# Substitutions in an antibody Fv against an RsaL-like protein

The target is a small RsaL-like helix-turn-helix domain protein from Rhodocyclales, and the sequence used here may be just one domain of it. The binding site lay mostly on its two C-terminal helices and the loop joining them, an acidic surface with some exposed hydrophobic side chains.

Target sequence: MARKGRAKVCKAITDPQTYRQATGLNQSAFWAPLGVTQSGGSRYESTGRAIPTPVALLLVLRDQGIINDEILEEARRTVDASRG

Starting Fv: VH: DVQLQESGPSLVKPSQTLSLTCSVTGDSVTSFDWSWIRKFPGNRLEYMGYVLSSGRPNYNPSLKSRISITRDTSKNQYYLDLNSVTTEDTATYYCANLYLGYWGQGTLVTVSA VL: DIVLTQSPATLSVTPGNSVSLSCRASQSVGSGVHWYQQKSHESPRLLIKAASILQSGIPSRFSGSGSGTDFTLSINSVETEDFGMYFCQQSRKSNLTFGGGTKLEIK

Here is the predicted structure of the unmutated complex.
């Protein structure tokens, strides 16, 4: 059955803990490439916390394979160089 | 429209370096990440590596000791160099932007004595 | 490395019938699987991005589904121009990998 007019829900946003556990990564390894500390990631994985839009966008792009952690690391080098 | 075209030799002898050029038209070679992919006889595709928009390469670990991917922004081209080739490197070689789905026509390179 | 296993290796179909092609990843890749068609003597053609996003210009009889480790490309009412090789590819990890392919051929 063809889907009609609805954007796909990203499980990394709606249930980040279960999503992360399926990757086999601990919280530090999963969240740090996105610029999120382990404790920040733990907070997003508990109930009731909204993931900020910038982080949510990165989660979607990584889930879709548009970016990956190596690309994110390269971007982080540019961020560090830009802050000098 | 972005177009990609591979060029280089169709025959290379074992132990030599295979060198290919990808010419990019319709956009700058600095605008995207650009890949080299090869297809072996028997229809197996292998990612070889890419050059990031920054100019930094990423390589398939199985090729890391033999591969170099570089670019020349003034010519709007990027390159593949594969050292110490054997007959197992016989394949059709493609340049590509995998995110946007742009591929060159492919060039068959045969490695034989 | 993430291994992508495509099945079946060959799929024979009569035009007009529908088919499903399987791609299974050795570890979770989220939705980061893409589908390509390659006909003889042609370059691969991107059909589906990110498991389910149909590329512009691709007929709507193509669709994709799945996430995590199990992915499906579906072709409703196969047409004669659809015969050829189909590959899945993951980009969730930087060492990009392709599946071994499924050959779709006329029955």
């Amino acid at each position: 059955m063809a889907r009609k007019g609805r954007a796909k829900v990203c499980k990394a946003i709606t249930d980040p803990q279960t999503y992360r556990q399926a990757t086999g990564l601990n919280q530090s390894a999963f969240w740090a490439p996105l610029g999120v500390t382990q404790s920040g990631g733990s907070r997003y994985e508990s109930t009731g916390r909204a993931i900020p839009t910038p982080v949510a966008l990165l989660l979607v792009l990584r889930d879709q394979g548009i970016i990956n952690d190596e690309i994110l690391e390269e971007a982080r080098r540019t961020v560090d160089a830009s802050r000098g | 429209d972005v177009q990609l075209q591979e060029s280089g030799p169709s025959l290379v002898k074992p132990s030599q370096t295979l060198s290919l050029t990808c010419s990019v038209t319709g956009d700058s070679v600095t605008s995207f990440d650009w890949s080299w992919i090869r297809k072996f006889p028997g229809n197996r595709l292998e990612y070889m590596g890419y050059v990031l928009s920054s100019g930094r390469p990423n390589y398939n670990p199985s090729l890391k000791s033999r591969i170099s991917i570089t670019r020349d922004t003034s010519k709007n081209q990027y390159y593949l160099d594969l050292n110490s080739v054997t007959t197992e490197d016989t394949a059709t070689y493609y340049c590509a932007n995998l995110y946007l789905g742009y591929w060159g026509q492919g060039t068959l390179v045969t490695v034989s004595a | 490395d993430i291994v992508l296993t495509q099945s079946p290796a060959t799929l024979s179909v009569t035009p007009g019938n529908s088919v499903s092609l399987s791609c299974r990843a050795s570890q979770s890749v989220g939705s980061g699987v893409h589908w390509y068609q390659q006909k003889s003597h042609e370059s691969p053609r991107l059909l589906i991005k990110a498991a389910s996003i149909l590329q512009s210009g691709i007929p709507s009889r193509f669709s994709g589904s799945g996430s995590g480790t199990d992915f499906t490309l579906s072709i409703n009412s196969v047409e004669t121009e659809d015969f050829g090789m189909y590959f899945c590819q993951q980009s969730r990890k930087s060492n990009l990998t392709f599946g071994g392919g499924t050959k779709l051929e006329i029955k």

Every structure and outcome below was computed, and no binding was measured. HC and LC denote the binder's heavy and light chains, numbered sequentially along each chain. Each variant was compared with the parent, meaning the best design up to that point.

At the start, the HC faced target Ile66, Glu70, Glu74 and Arg77, while the LC met target Arg62 through Gly65 and also reached Glu70.

## LC S94R

LC Ser94, in CDR-L3, rested against target Glu70. Replacing it with arginine had a negative predicted effect. The variant could not be placed on the target with confidence, so although a positive charge beside a glutamate looks attractive, the long side chain may not have fitted.

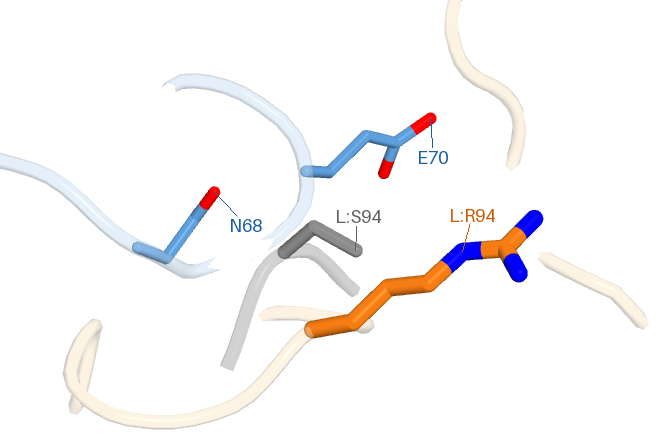
LC S94R beside target Asn68 and Glu70, with the old side chain gray, the new one orange and target residues blue. Each close-up shows one of several predicted models, with close polar atoms joined by dashes; the text counts only contacts that most of the models share.

## LC S94Q

The same serine next to target Glu70 was changed to glutamine. The predicted effect was again negative, and the binding mode uncertain. Since both a charged and a neutral replacement fared worse, size seemed the likelier problem, and serine stayed.

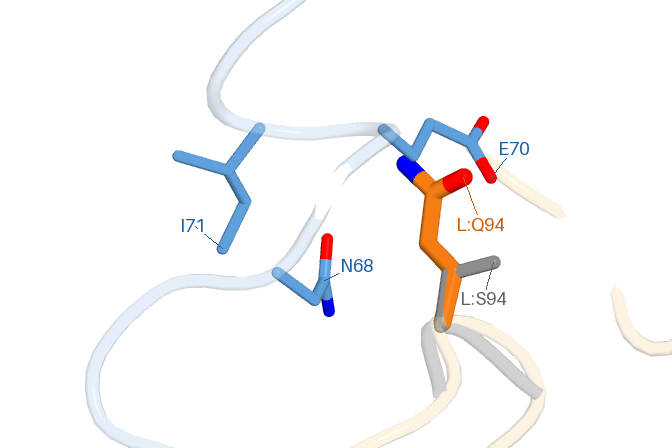
LC S94Q overlaid on the parent's pose, with target Asn68, Glu70 and Ile71.

## HC N58S

HC Asn58, in CDR-H2, lay against target Glu70 and hydrogen-bonded to it. With serine there, the predicted effect was positive, and this variant became the parent. Ser58 kept a hydrogen bond to Glu70 with less bulk. A short hydroxyl suits a carboxylate, but the contacts did not explain why it beat the amide in this background.

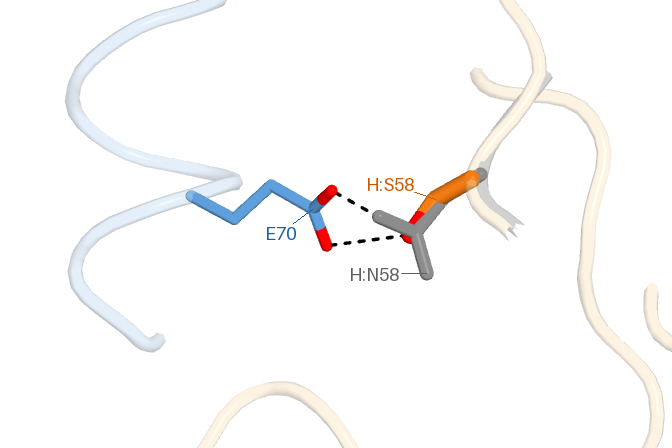
HC N58S next to target Glu70.

## HC L52H

This substitution put histidine in place of HC Leu52, a CDR-H2 residue leaning on target Glu74. The predicted effect was strongly negative, and no reliable complex emerged. Leucine can cover the hydrocarbon part of a glutamate, and a rigid, polar ring may have been a poor substitute.

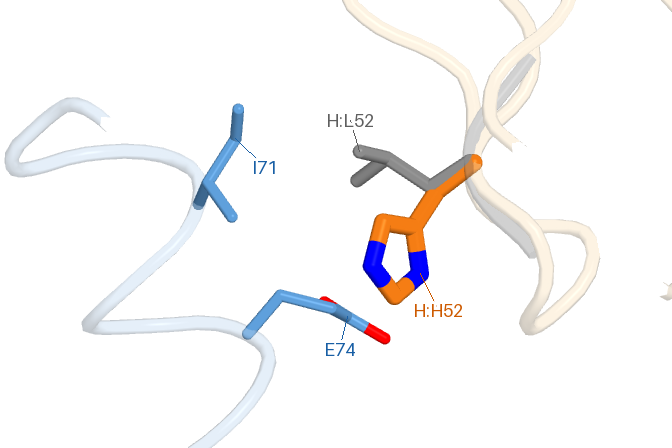
HC L52H overlaid on the parent's pose, with target Ile71 and Glu74.

## HC Y50N and LC R92F

HC Tyr50 had hydrogen-bonded to target Glu70, while LC Arg92 pressed against target Arg62, bringing two positive charges together. Changing them to asparagine and phenylalanine, respectively, had a large positive predicted effect, and both were carried forward.

HC Asn50 made no persistent target contact, but LC Phe92 settled against target Thr23, Arg62 and Asp63. Trading charge repulsion for a broad aromatic surface was a plausible source of the gain, although neither substitution was tried alone.

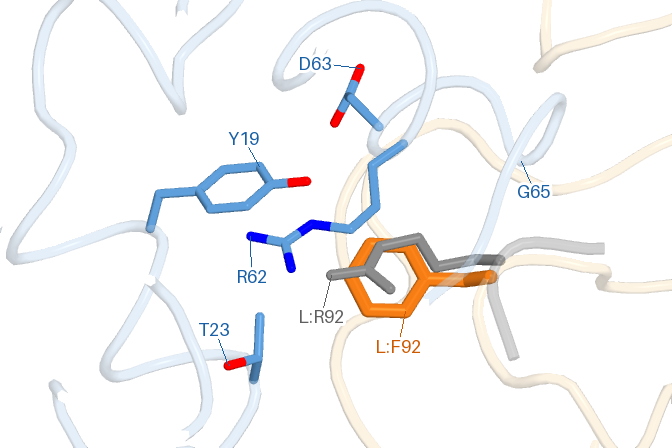
LC R92F among target Tyr19, Thr23, Arg62, Asp63 and Gly65.

## LC A50H

LC Ala50, in CDR-L2, touched target Gln64 and was replaced by histidine. The result was a strongly negative predicted effect, with no trustworthy placement of the Fv. Where a methyl group already reached the target, there was probably little room for a ring.

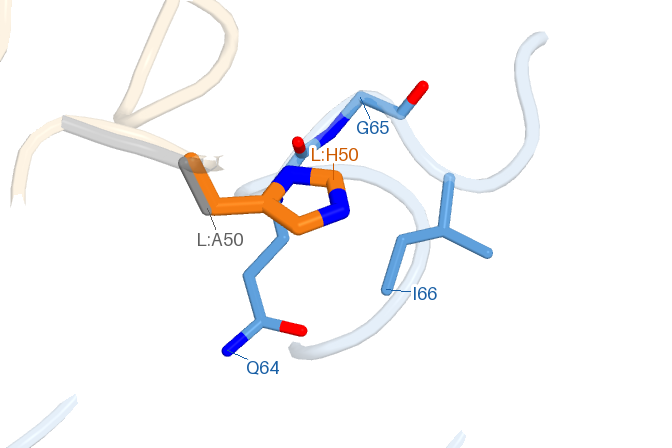
LC A50H overlaid on the parent's pose, with target Gln64, Gly65 and Ile66.

## HC S54E, LC S31V and LC S52D

Three serines changed at once, to glutamate, valine and aspartate. HC Ser54 had hydrogen-bonded to target Glu74, LC Ser31 had held target Asp63 through backbone and side-chain hydrogen bonds, and LC Ser52 had only grazed target Lys8. Together they had a large negative predicted effect.

The pose became unreliable. A glutamate facing Glu74 would be expected to repel it, and valine has no hydroxyl to offer Asp63, but the blame could not be assigned to any one substitution.

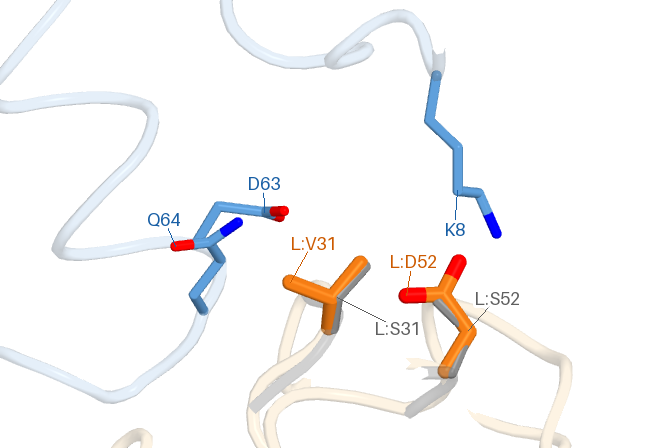
LC S31V and S52D overlaid on the parent's pose, with target Lys8, Asp63 and Gln64.

## HC R56S and HC L98I

HC Arg56 formed a salt bridge with target Glu74 and lay against the like-charged target Arg77, whereas HC Leu98, in CDR-H3, had no lasting target contact. For the change to serine and isoleucine, the predicted effect was strongly negative.

The model gave no dependable complex. Losing the arginine's reach and its charge near the target's glutamates may have outweighed any relief from repulsion, though the second substitution left that uncertain.

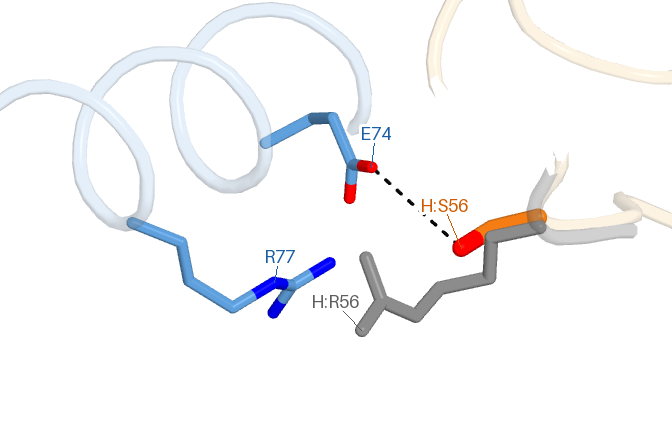
HC R56S near target Glu74 and Arg77.

## LC K93P

LC Lys93, in CDR-L3, only brushed target Leu25 and Asn68. Proline in its place had a negative predicted effect. Pro93 did contact Leu25, and its backbone hydrogen-bonded to that of target Asp69. Those additions evidently fell short, perhaps because proline constrained the loop or removed a positive charge near an acidic surface.

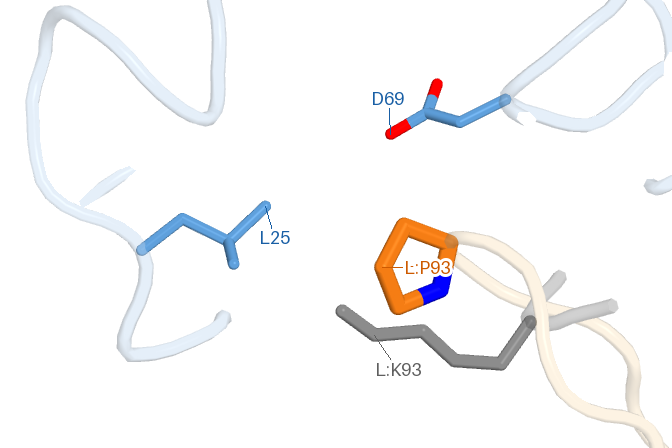
LC K93P with target Leu25 and Asp69.

## LC S52Q

LC Ser52 sat in CDR-L2, just within reach of target Lys8, and was lengthened to glutamine. The predicted effect was essentially neutral, so the parent was retained. Gln52 made fuller contact with Lys8, but touching a flexible lysine at the rim probably added little.

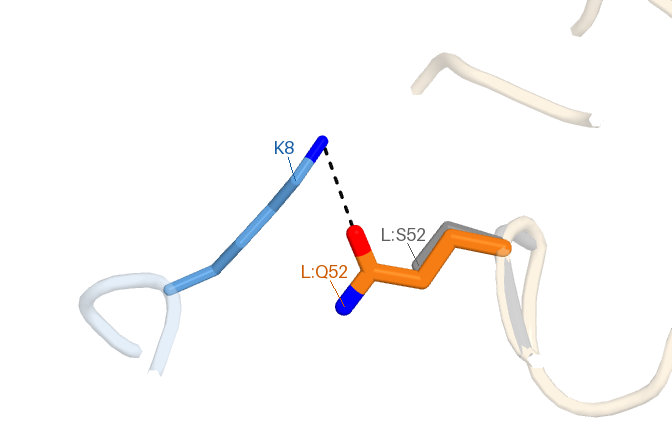
LC S52Q beside target Lys8.

## LC K93R

Here LC Lys93, with its faint contacts to target Leu25 and Asn68, became arginine. This had a positive predicted effect and gave a new parent. Arg93 lay against Leu25, so its longer side chain and flat guanidinium group may have covered that residue better while preserving the charge.

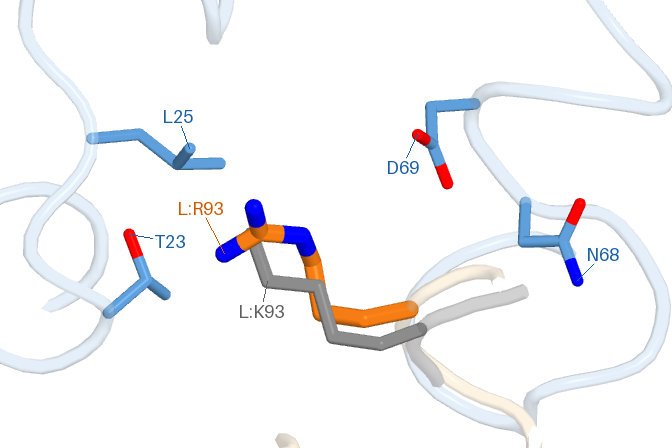
LC K93R among target Thr23, Leu25, Asn68 and Asp69.

## LC G32R

LC Gly32, in CDR-L1, shared a main-chain hydrogen bond with target Asp63. When it was changed to arginine, the predicted effect was strongly negative. No convincing pose remained, most likely because two backbones this close left no space for a large side chain, whatever its charge.

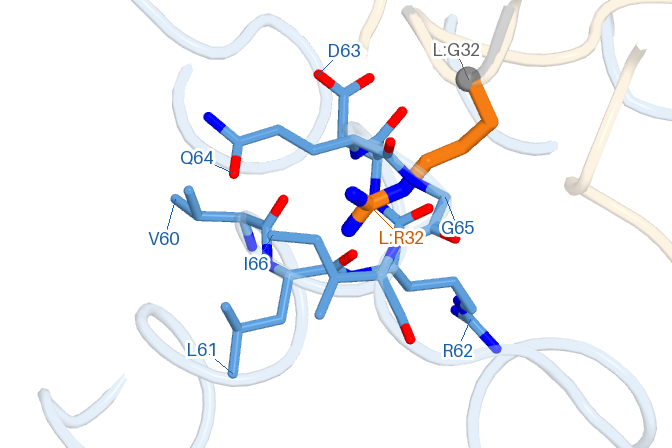
LC G32R overlaid on the parent's pose, with target Val60 through Ile66.

## LC F92I

In the current parent, LC Phe92 contacted target Tyr19, Thr23, Arg62 and Asp63. Swapping it for isoleucine produced a large negative predicted effect.

Ile92 reached only Arg62 and Asp63, and the neighboring LC Ser91 lost its backbone hydrogen bond to target Asn68. Hydrophobicity alone was apparently not enough. The ring seemed to be needed to span the gap to Tyr19 and Thr23.

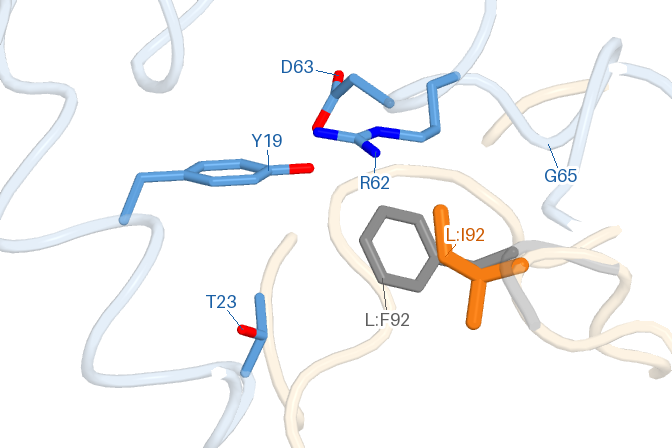
LC F92I among target Tyr19, Thr23, Arg62, Asp63 and Gly65.

## LC S31Y

LC Ser31, the CDR-L1 residue with several hydrogen bonds to target Asp63, was replaced by tyrosine. Its predicted effect was strongly negative.

Tyr31 touched target Lys8 and Asp63 and kept the bond between the two backbones, but the other hydrogen bonds to Asp63 disappeared. LC Ser91 also lost its packing against target Gly65. The bulky ring probably disturbed a close polar fit that contact with Lys8 could not replace.

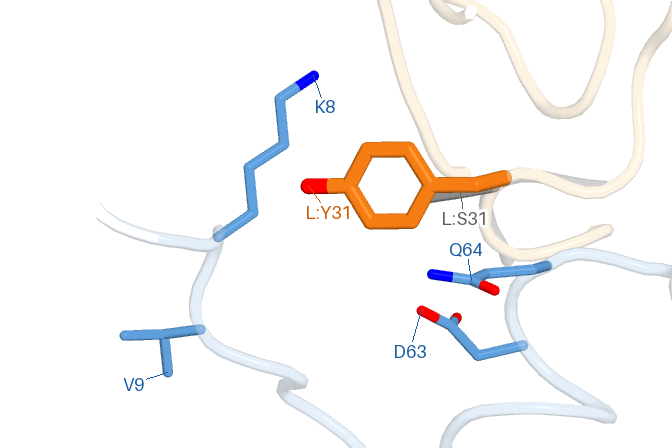
LC S31Y with target Lys8, Val9, Asp63 and Gln64.

## LC R93N

LC Arg93, which rested on target Leu25, was shortened to asparagine. A large negative predicted effect followed, along with an uncertain binding mode. Taken with the proline result, this suggested that the position favored a long, positively charged side chain, although length and charge were never separated.

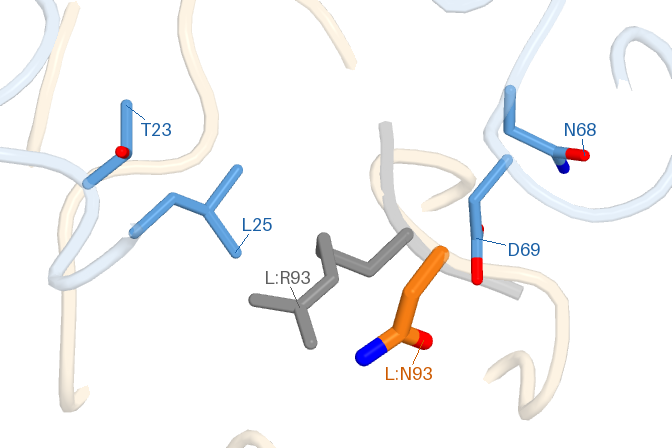
LC R93N overlaid on the parent's pose, with target Thr23, Leu25, Asn68 and Asp69.

## HC D33S, HC S58N and HC L98I

HC Asp33, in CDR-H1, made marginal contact with target Ile71 and became serine. HC Ser58, which touched and hydrogen-bonded to target Glu70, reverted to asparagine, and HC Leu98, with no stable target contact, became isoleucine. The combined predicted effect was positive, and all three were kept.

Neither Ser33 nor Ile98 contacted the target consistently, and Asn58 simply lay against Glu70. New hydrogen bonds appeared elsewhere, from HC Asn50 to target Glu70, the HC Ser54 backbone to target Glu74, and HC Tyr99 to target Asn68. Removing a negative charge near this acidic helix may have let the loops settle, but no single substitution could be credited. Ile98 was at least tolerated here, which cast more suspicion on R56S in the earlier pair.

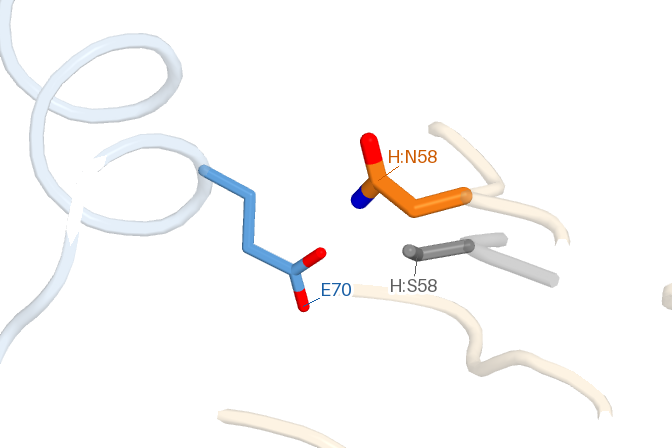
HC S58N next to target Glu70.

## The resulting design

That variant was the best overall, with a confidently modelled interface and a large predicted improvement over the start. It carried HC D33S, Y50N and L98I together with LC R92F and K93R, while HC position 58 had returned to its original asparagine.

Final Fv: VH: DVQLQESGPSLVKPSQTLSLTCSVTGDSVTSFSWSWIRKFPGNRLEYMGNVLSSGRPNYNPSLKSRISITRDTSKNQYYLDLNSVTTEDTATYYCANIYLGYWGQGTLVTVSA VL: DIVLTQSPATLSVTPGNSVSLSCRASQSVGSGVHWYQQKSHESPRLLIKAASILQSGIPSRFSGSGSGTDFTLSINSVETEDFGMYFCQQSFRSNLTFGGGTKLEIK

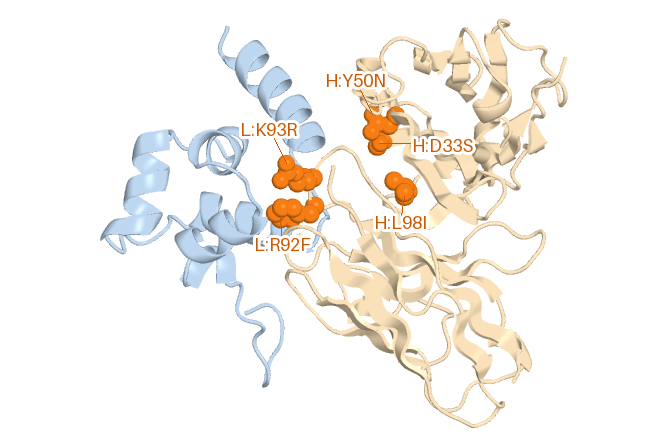
The whole final complex, with the target pale blue, the binder pale orange and side chains that differ from the start as orange spheres.

## What this target wants from a binder

On the LC, the predictions favored an aromatic ring at position 92, spanning target Tyr19, Thr23, Arg62 and Asp63. Beside it they favored Arg93, which covered target Leu25 and, in the final model, hydrogen-bonded to the Thr23 backbone. Small residues were preferred where the chains came close: Ser31 and Gly32 at target Asp63, Ala50 at Gln64, and Ser94 at Asp69 and Glu70.

On the HC, the best model met target Glu70 and Glu74 with neutral hydrogen-bond donors (Asn50, Ser53 and Ser54) and covered Ile71 with Phe32 and Tyr99, though these were not tested individually. Leucine was favored over histidine at position 52, and position 58 accepted serine or asparagine depending on the background. Arg56 looked worth keeping, although it ended up against target Arg77 without its salt bridge to Glu74.

The predictions argued against bulk at the tight positions, even with a complementary charge, and against shortening LC 92 or 93. More tentatively, they disfavored acidic side chains facing the glutamate-rich helix. Extra contact with target Lys8 brought no predicted benefit.